Mutating a nanobody against a DUF1652 domain protein

The target, a DUF1652 domain-containing protein from Pseudomonadaceae: MKSLRLPEAFNAIRAYFSPLHFYAAMDSPSTITVTIRDEAGVSCTLDGIPCATSLSHAELFQLIRTVEVHLEAANPGLMDQLARPRMQFDGKKLS

The starting nanobody (VHH): EVQLVESGGGLVQAGGSLRLSCVASGIDFSEGLMAWYRQPPGNERDWVATIVGGLILYADSVKGRFTVSRDNAKNTLYLQMNSLEPEDTATYYCWDFLFDIWGQGTLVTVSS

Computed backbone of the complex, before any changes:
């Protein structure tokens, strides 16, 4: 069931990637271009990310994981700046 | 290990209120993405609400009646349920996005 429109979904994703800046726009009827930027101006842009104009909660969570995977591959230094612990850290932040 | 334990379920009359708790152990849940789901008898799990940072999203069916909050000092996620209806009868689960883990669930039964 689709329960989220894109602006609402993007707000959740923006909150998830804080303190990084998240920007997104449709680049086709079924894909978005995403930019993640830190306060120093270092940025990473990912295009062609699958995304419908409305999302279920499951699709939102999958979209977040997709952005993470692509960002980690393209610029792991930006991912290291997230405010919350990541899976498979050495345990110092997860305990 | 990381564990989630829900509590606070029970039998309540329609129009009543309950507060559910989800206590996390083995991880600091501050600012993480967590969610409440519910599974009505004989049905699939339905999304109820998500908290991520300071943002809270609700399913349309619970907006205005349910409130999510988080107490970071106690590593506890809450679901305040007001104006309960028989259709809210379900086993309620909390879920953590980072570890993709579920609690055991707590049963809420709303009688008419």
């Amino acid at each position: 069931m689709k329960s989220l429109r894109l602006p609402e979904a993007f707000n959740a994703i923006r909150a998830y990637f804080s303190p990084l800046h998240f920007y997104a726009a449709m680049d086709s009827p079924s894909t978005i271009t995403v930019t993640i930027r830190d306060e120093a101006g270092v940025s990473c842009t990912l295009d062609g990310i699958p995304c419908a104009t409305s999302l279920s909660h499951a699709e939102l969570f999958q979209l977040i994981r997709t952005v993470e995977v692509h960002l980690e591959a393209a610029n792991p230094g930006l991912m290291d700046q997230l405010a919350r612990p990541r899976m498979q850290f050495d345990g110092k932040k997860l305990s | 290990e990381v564990q989630l334990v829900e509590s606070g379920g029970g039998l309540v009359q329609a129009g009543g209120s309950l507060r559910l708790s989800c206590v996390a152990s083995g991880i600091d849940f501050s600012e993480g993405l967590m969610a409440w789901y519910r599974q009505p008898p004989g049905n699939e799990r339905d999304w109820v609400a998500t908290i991520v940072g300071g943002l809270i999203l609700y399913a349309d069916s619970v907006k205005g009646r349910f409130t999510v909050s988080r107490d970071n000092a106690k590593n506890t996620l809450y679901l305040q349920m007001n104006s309960l209806e028989p259709e809210d009868t379900a086993t309620y689960y909390c879920w953590d996005f980072l570890f993709d883990i579920w609690g055991q669930g707590t049963l809420v039964t709303v009688s008419s």

Residues are numbered sequentially along each chain, not by an antibody scheme. The site on the target comprised a helical stretch from E8 to Y16, another from H57 to E68, and loop residues including L4, R84, P85 and M87. The nanobody's L33, T50, W95 and F97 gathered around target F61, its framework residues Y37 and W47 met target H57, and its CDR2 lay along target N11, A12 and A15.

All structures were modelled, and every effect came from comparing predicted interfaces, with nothing measured. Each step mutated the best design so far, called the reference. Mutated positions always belong to the nanobody.

Step 1 combined E31->L in CDR1, L55->V in CDR2 and F97->D in CDR3. The backbone of E31 had hydrogen-bonded to target R84, and L55 had covered target N11, A12 and A15. F97 had nestled among target Y16, F61, I64 and R65, with a backbone hydrogen bond to R65. Predicted affinity was far lower, and the nanobody could not be placed reliably. Putting a charged aspartate into a largely hydrophobic pocket was a likely cause.

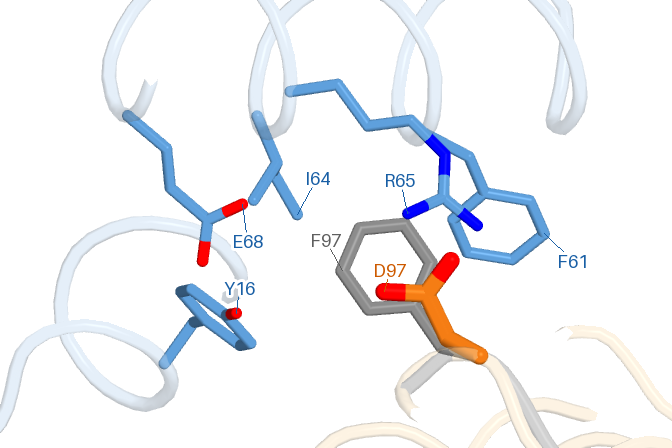
F97->D laid onto the reference pose, with the old side chain gray, the new one orange, and target Y16, F61, I64, R65 and E68 blue. Each close-up shows one of several predicted models, with close polar atoms joined by dashes; the discussion ignores those that don't recur across predictions.

Step 2 tried G32->T, L57->V and F97->L. G32 had grazed target R84, L57 had rested on target L4 and E8, and F97 had filled its pocket. The result was a much lower predicted affinity, with no dependable pose. Leucine is hydrophobic but lacks the ring's broad face, and valine has less reach than leucine, so either could have loosened the fit.

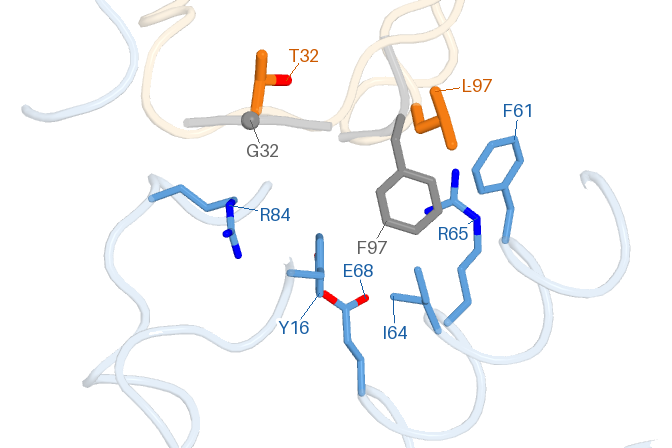
F97->L and G32->T overlaid on the reference pose, with target Y16, F61, I64, R65 and R84.

Step 3 introduced E31->M, F97->M and L98->M, replacing the residues at target R84, in the Y16 and F61 pocket, and against target R86 and M87, respectively. Predicted affinity fell sharply, and the binding mode was uncertain. A flexible methionine may have been a poor substitute for a rigid ring.

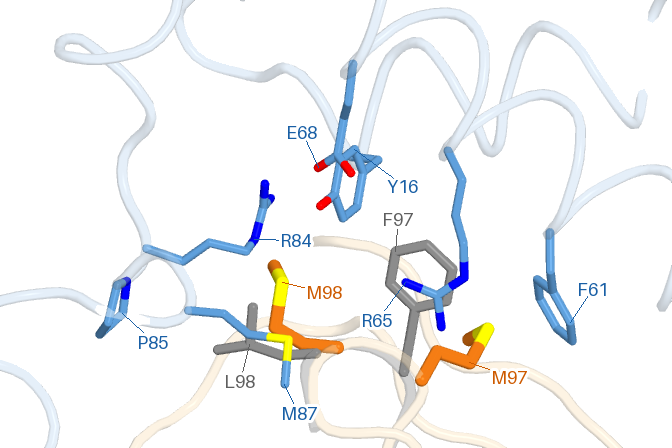
F97->M and L98->M on the reference pose, beside target Y16, F61, R84 and M87.

Step 4 made D28->S, L98->N and F99->Y. Only L98 had kept steady contact, with target R86 and M87. Predicted affinity was higher, and this variant became the reference. N98 hydrogen-bonded to target Y16 and the backbone of P85 and lay against R84, while Y99 leaned on target P85. S28 made no lasting contact. An amide can pair with polar groups that leucine cannot, so the CDR3 pair plausibly gripped the target's loop better, although no mutation was isolated.

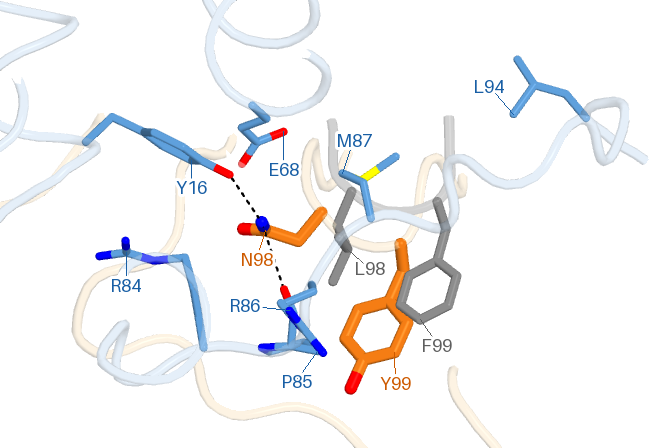
L98->N and F99->Y with target Y16, R84, P85, R86 and M87.

Step 5 paired F29->I and E31->R in CDR1. F29 had no regular partner, and E31 by now only brushed target R84. This gave a higher predicted affinity, and both mutations were carried forward. R31 lay on target A83, while I29 stayed clear of the target. The contacts explained little: arginine's long chain added some packing, but the nanobody's K63 also came near the like-charged target K2.

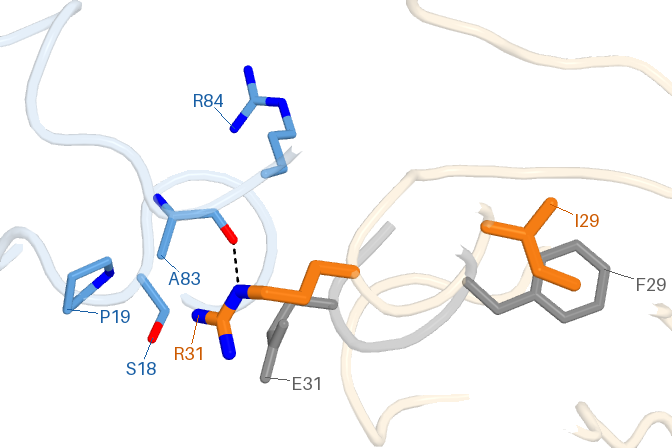
E31->R and F29->I with target S18, P19, A83 and R84.

Step 6 tested R31->I, T50->V and A59->V. R31 had touched target A83, T50 had sat against target F61, and A59 had skimmed target K2. Predicted affinity was lower. I31 reached target A83 and R84 and V50 kept F61, but the pose shifted. V59 and the nanobody's K63 parted from target K2, as did its D60, which had formed a salt bridge there. The shift may have cost more than the added hydrophobicity returned.

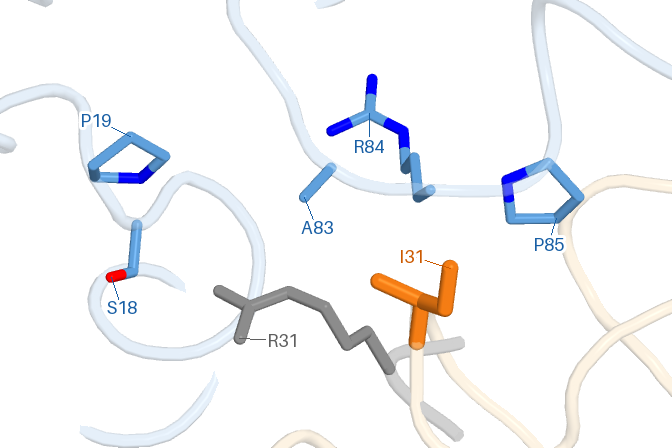
R31->I with target P19, A83, R84 and P85.

Step 7 changed two residues that had no steady hold on the target, with S28->N in CDR1 and I56->T in CDR2. Predicted affinity was about the same, and the reference stayed. N28 just reached target P85 and T56 found no partner, as might be expected of positions outside the core.

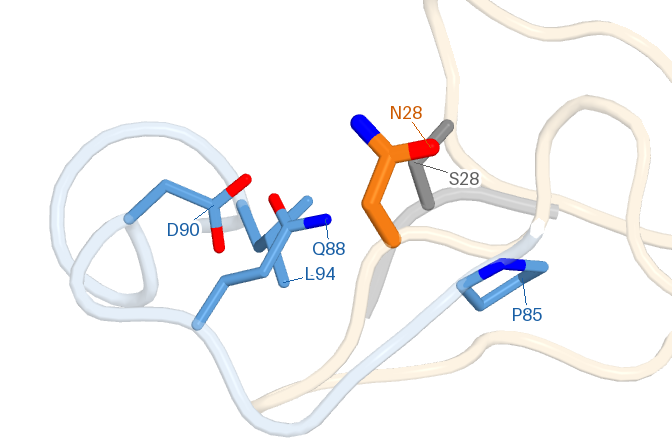
S28->N with target P85, Q88, D90 and L94.

Step 8 brought together G26->P, L33->F and V52->P. G26 had stood apart from the target, L33 had pressed on target Y16 and F61, and V52 had covered target A12, A15 and Y16. A large drop in predicted affinity followed, and no convincing complex emerged. Phenylalanine may have crowded the target's rings, or the prolines may have distorted their loops.

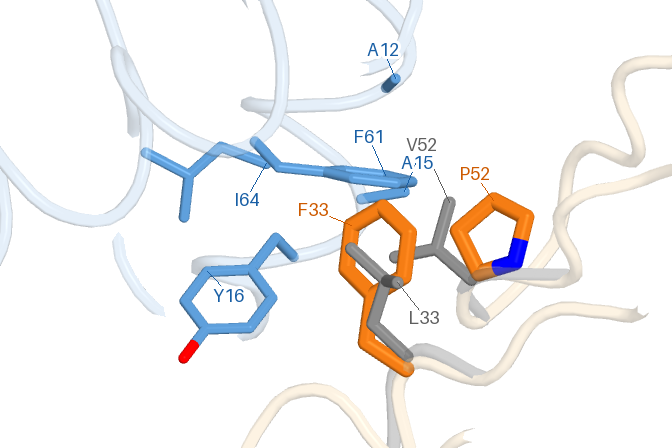
L33->F and V52->P overlaid on the reference pose, with target A12, A15, Y16 and F61.

Step 9 applied R31->K, T50->S and D100->F. R31 had lain on target A83, T50 had met target F61, and D100 had lightly contacted target R65. Predicted affinity was much lower, and the pose was unreliable. Serine removed a methyl group near F61, and phenylalanine replaced a negative charge near R65 with bulk. Either could have mattered.

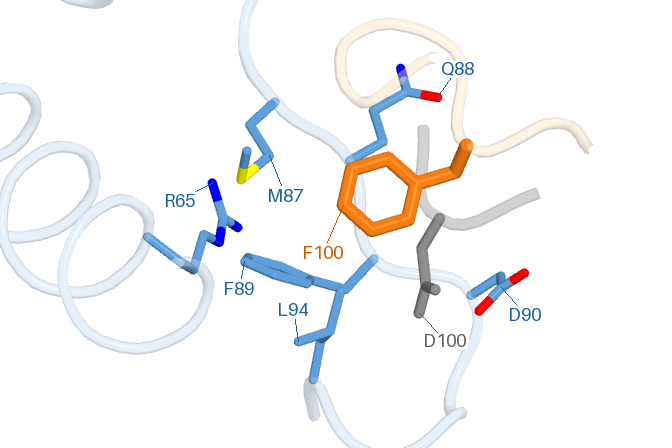
D100->F with target R65, M87, Q88 and F89.

Step 10 consisted of G26->N, V52->I and N98->S. G26 had no target partner, V52 had rested on target A12, A15 and Y16, and N98 had hydrogen-bonded to Y16. Predicted affinity hardly moved, so the reference was kept. I52 held the same contacts, S98 only brushed target Y16 and R84, and N26 grazed target M87. The nanobody's R31 and L55 let go of target A83 and N11, respectively. Position 52 apparently had room for another methyl group, and the N98 hydrogen bond seemed dispensable in this combination.

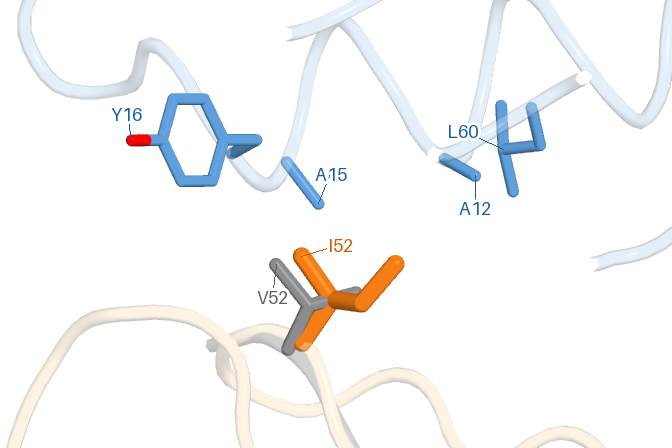
V52->I with target A12, A15, Y16 and L60.

Step 11 made I27->D in CDR1 and Y58->W in CDR2. I27 had been free of the target, and Y58 had only skimmed target K2. There was no real change in predicted affinity, and neither mutation was retained. D27 found no partner and W58 touched K2 just as lightly, so both were probably too peripheral to matter.

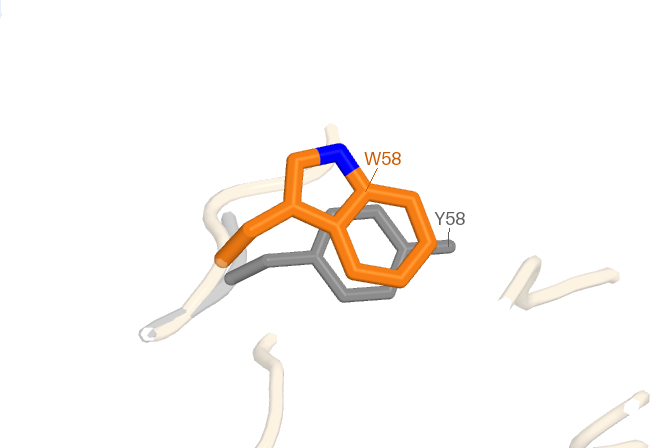
Y58->W, with no target residue near enough to be drawn.

Step 12 introduced S28->K and L55->K. S28 had lacked a steady contact, whereas L55 had lain against target N11 and A12. Predicted affinity came out far lower. K28 engaged nothing, K55 made only glancing contact with target N11 and A15, and the pose shifted, separating the nanobody's D60 and K63 from target K2. Lysine at 55 was the likelier cause, since this alanine-rich patch offered little to compensate a charge.

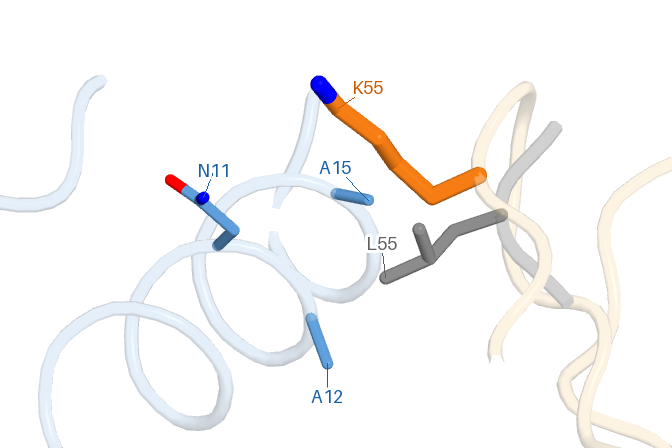
L55->K with target N11, A12 and A15.

Step 13 combined R31->F, A59->E and F97->Q. R31 had touched target A83, A59 had grazed target K2, and F97 had sat among target Y16, F61, I64 and R65. Predicted affinity dropped steeply. F31 kept A83, and E59 made no steady contact. Q97 hydrogen-bonded to the backbone of target F61 and touched M87, and the nanobody's N98 regained its bond to the backbone of target P85, but the ring's packing was gone. The new hydrogen bonds apparently could not replace that buried hydrophobic surface.

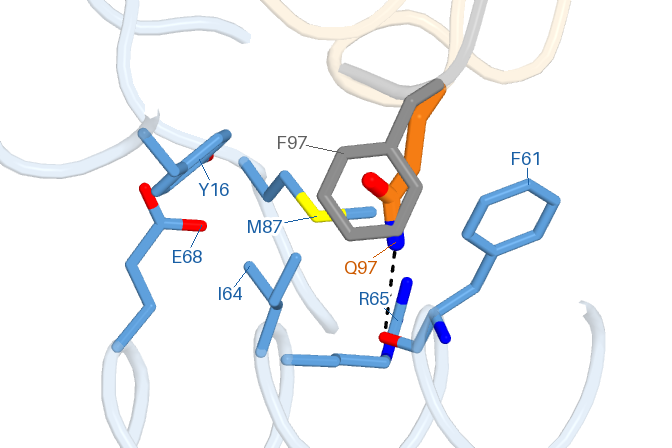
F97->Q with target Y16, F61, I64, R65 and M87.

Step 14 tried S28->M, L57->A and F97->Y. S28 had been off the interface, L57 had rested on target L4, and F97 had occupied the pocket at target Y16 and F61. The variant had a far lower predicted affinity and no trustworthy pose. Tyrosine kept the ring, but its hydroxyl may not have fitted. Alanine also removed most of the side chain facing L4, so the cause remained open.

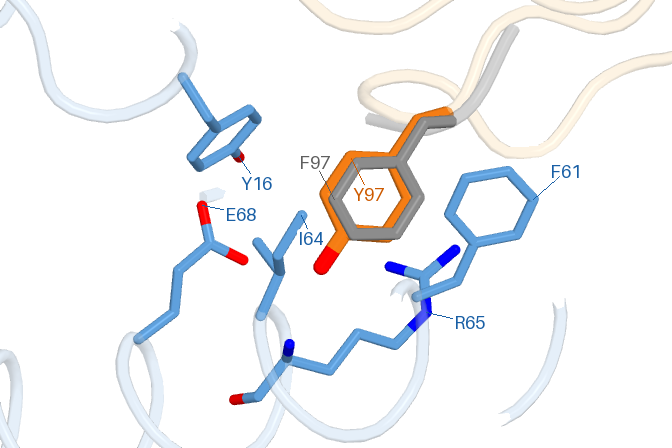
F97->Y laid onto the reference pose, with target Y16, F61, I64 and R65.

Step 15 made R31->H, N98->I and Y99->Q. In the reference, R31 had met target A83, N98 had hydrogen-bonded to target Y16, and Y99 had leaned on target M87. Predicted affinity was much lower, and the docking was uncertain. The branched isoleucine may have suited this spot less than asparagine, serine or the original leucine, and glutamine removed a ring from beside the target's loop.

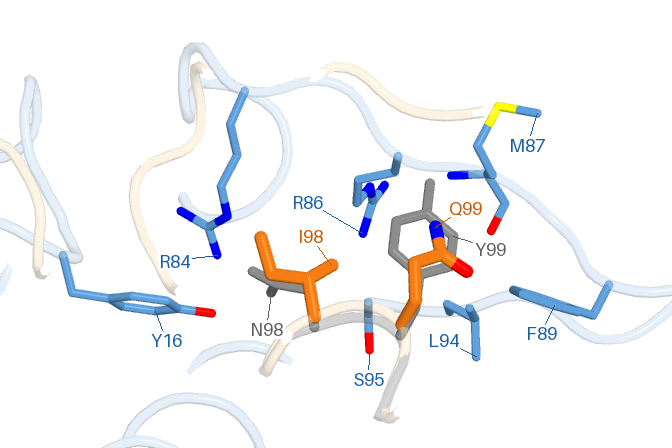
N98->I and Y99->Q on the reference pose, with target Y16, R84, R86 and M87.

Step 16 tested R31->Q, F97->D and Y99->M, at residues that had touched target A83, the pocket at Y16 and F61, and M87, respectively. Predicted affinity fell a long way, with no settled pose. As in step 1, aspartate was probably costly to bury, and here CDR3 lost a second ring as well.

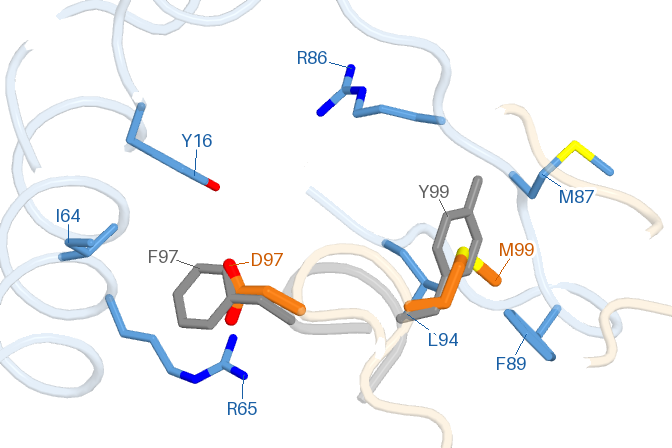
F97->D and Y99->M overlaid on the reference pose, with target Y16, I64, R65 and M87.

Step 17 combined S30->K, L55->V and I56->T. Only L55 had steadily touched the target, at N11 and A12. Predicted affinity was higher, making this the new reference. V55 covered target N11, A12 and A15, while K30 and T56 had no steady partners. The nanobody's R31 left target A83, and its D60 and K63 left target K2, removing both a salt bridge and a like-charge pairing. Compact valine may have seated better on the helix, though it was not tested alone. This also suggested that the loss in step 1 came from the mutations accompanying L55->V.

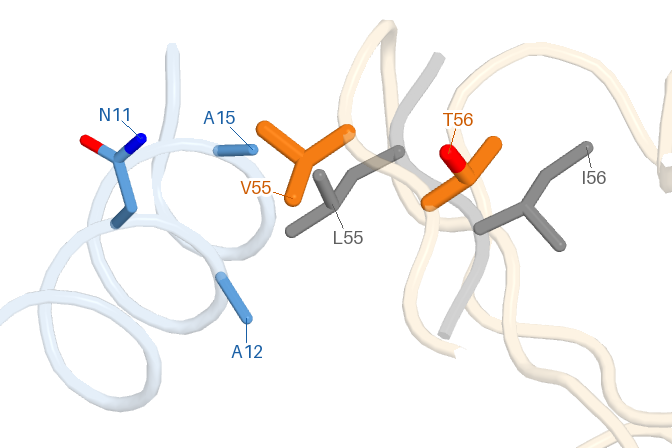
L55->V and I56->T with target N11, A12 and A15.

Step 18 changed CDR3 with F97->I, N98->W and Y99->F. F97 had filled its usual pocket, N98 had hydrogen-bonded to target Y16 and the backbone of P85, and Y99 had rested on P85. Predicted affinity was far lower, and the modelled placement was doubtful. Isoleucine probably filled the pocket poorly, and tryptophan may have been too large for the space between Y16 and the loop.

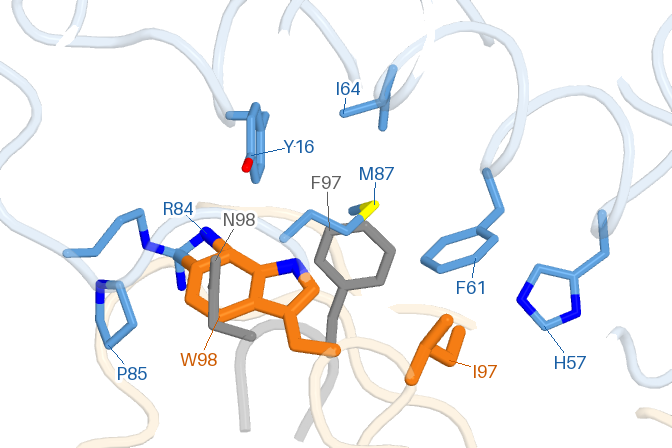
N98->W and F97->I with target Y16, F61, I64, R84 and P85.

Step 19 made V52->F, F97->L and N98->W. V52 had covered target A12, A15 and Y16, F97 had lain among target Y16, F61, I64 and R65, and N98 had bonded to target Y16 and P85. Predicted affinity was much lower, without a credible pose. All three positions bordered Y16, so enlarging two while shrinking the third likely spoiled the fit around it.

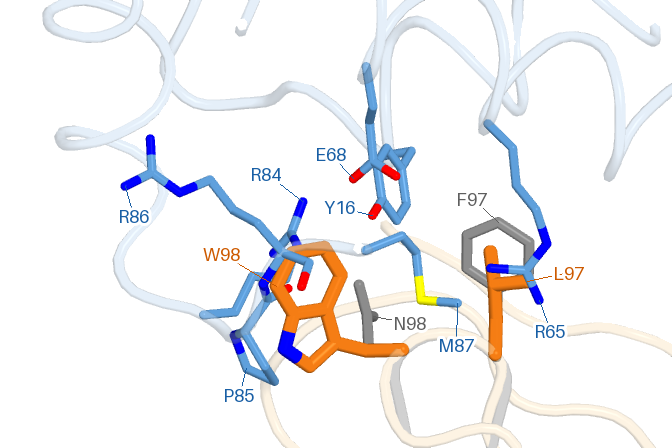
N98->W and F97->L laid onto the reference pose, with target Y16, R65, R84 and P85.

The best design was the reference from step 17, carrying D28->S, F29->I, S30->K, E31->R, L55->V, I56->T, L98->N and F99->Y. Its interface was modelled with confidence, and its predicted affinity was far higher than that of the starting nanobody.

Its sequence: EVQLVESGGGLVQAGGSLRLSCVASGISIKRGLMAWYRQPPGNERDWVATIVGGVTLYADSVKGRFTVSRDNAKNTLYLQMNSLEPEDTATYYCWDFNYDIWGQGTLVTVSS

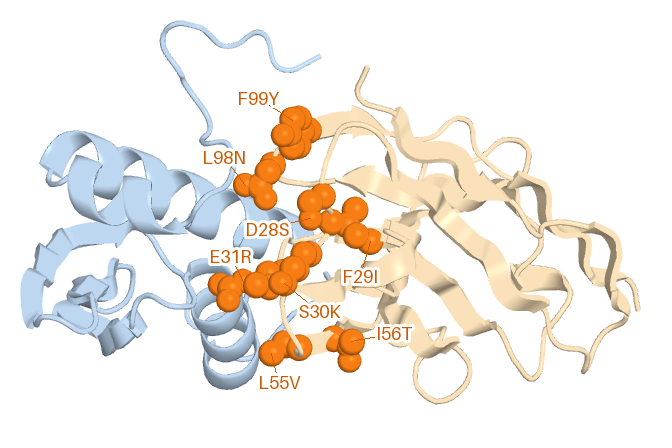
The final complex, with the target pale blue, the nanobody pale orange, and side chains that differ from the start shown as orange spheres.

The predictions favored a hydrophobic core on target Y16, F61 and I64, supplied by the nanobody's F97 with support from L33, T50 and W95, while Y37 and W47 covered target H57. Every variant that replaced F97 had a far lower predicted affinity, although each carried other mutations too. Along target N11, A12 and A15, the predictions favored compact aliphatic side chains: valine or isoleucine at nanobody position 52 and valine at 55, with L57 kept against target L4. Between target Y16 and the P85 loop, they favored a small polar residue at nanobody position 98, followed by tyrosine at 99.

Nanobody positions 27, 28, 56 and 58 appeared tolerant, and the contacts with target K2 and A83 were absent from the best design. The changes to avoid, judging from combinations with lower predicted affinity, were any replacement of F97, lysine at 55, a shorter side chain at 57, proline or phenylalanine at 52, phenylalanine at 33, and isoleucine or tryptophan at 98.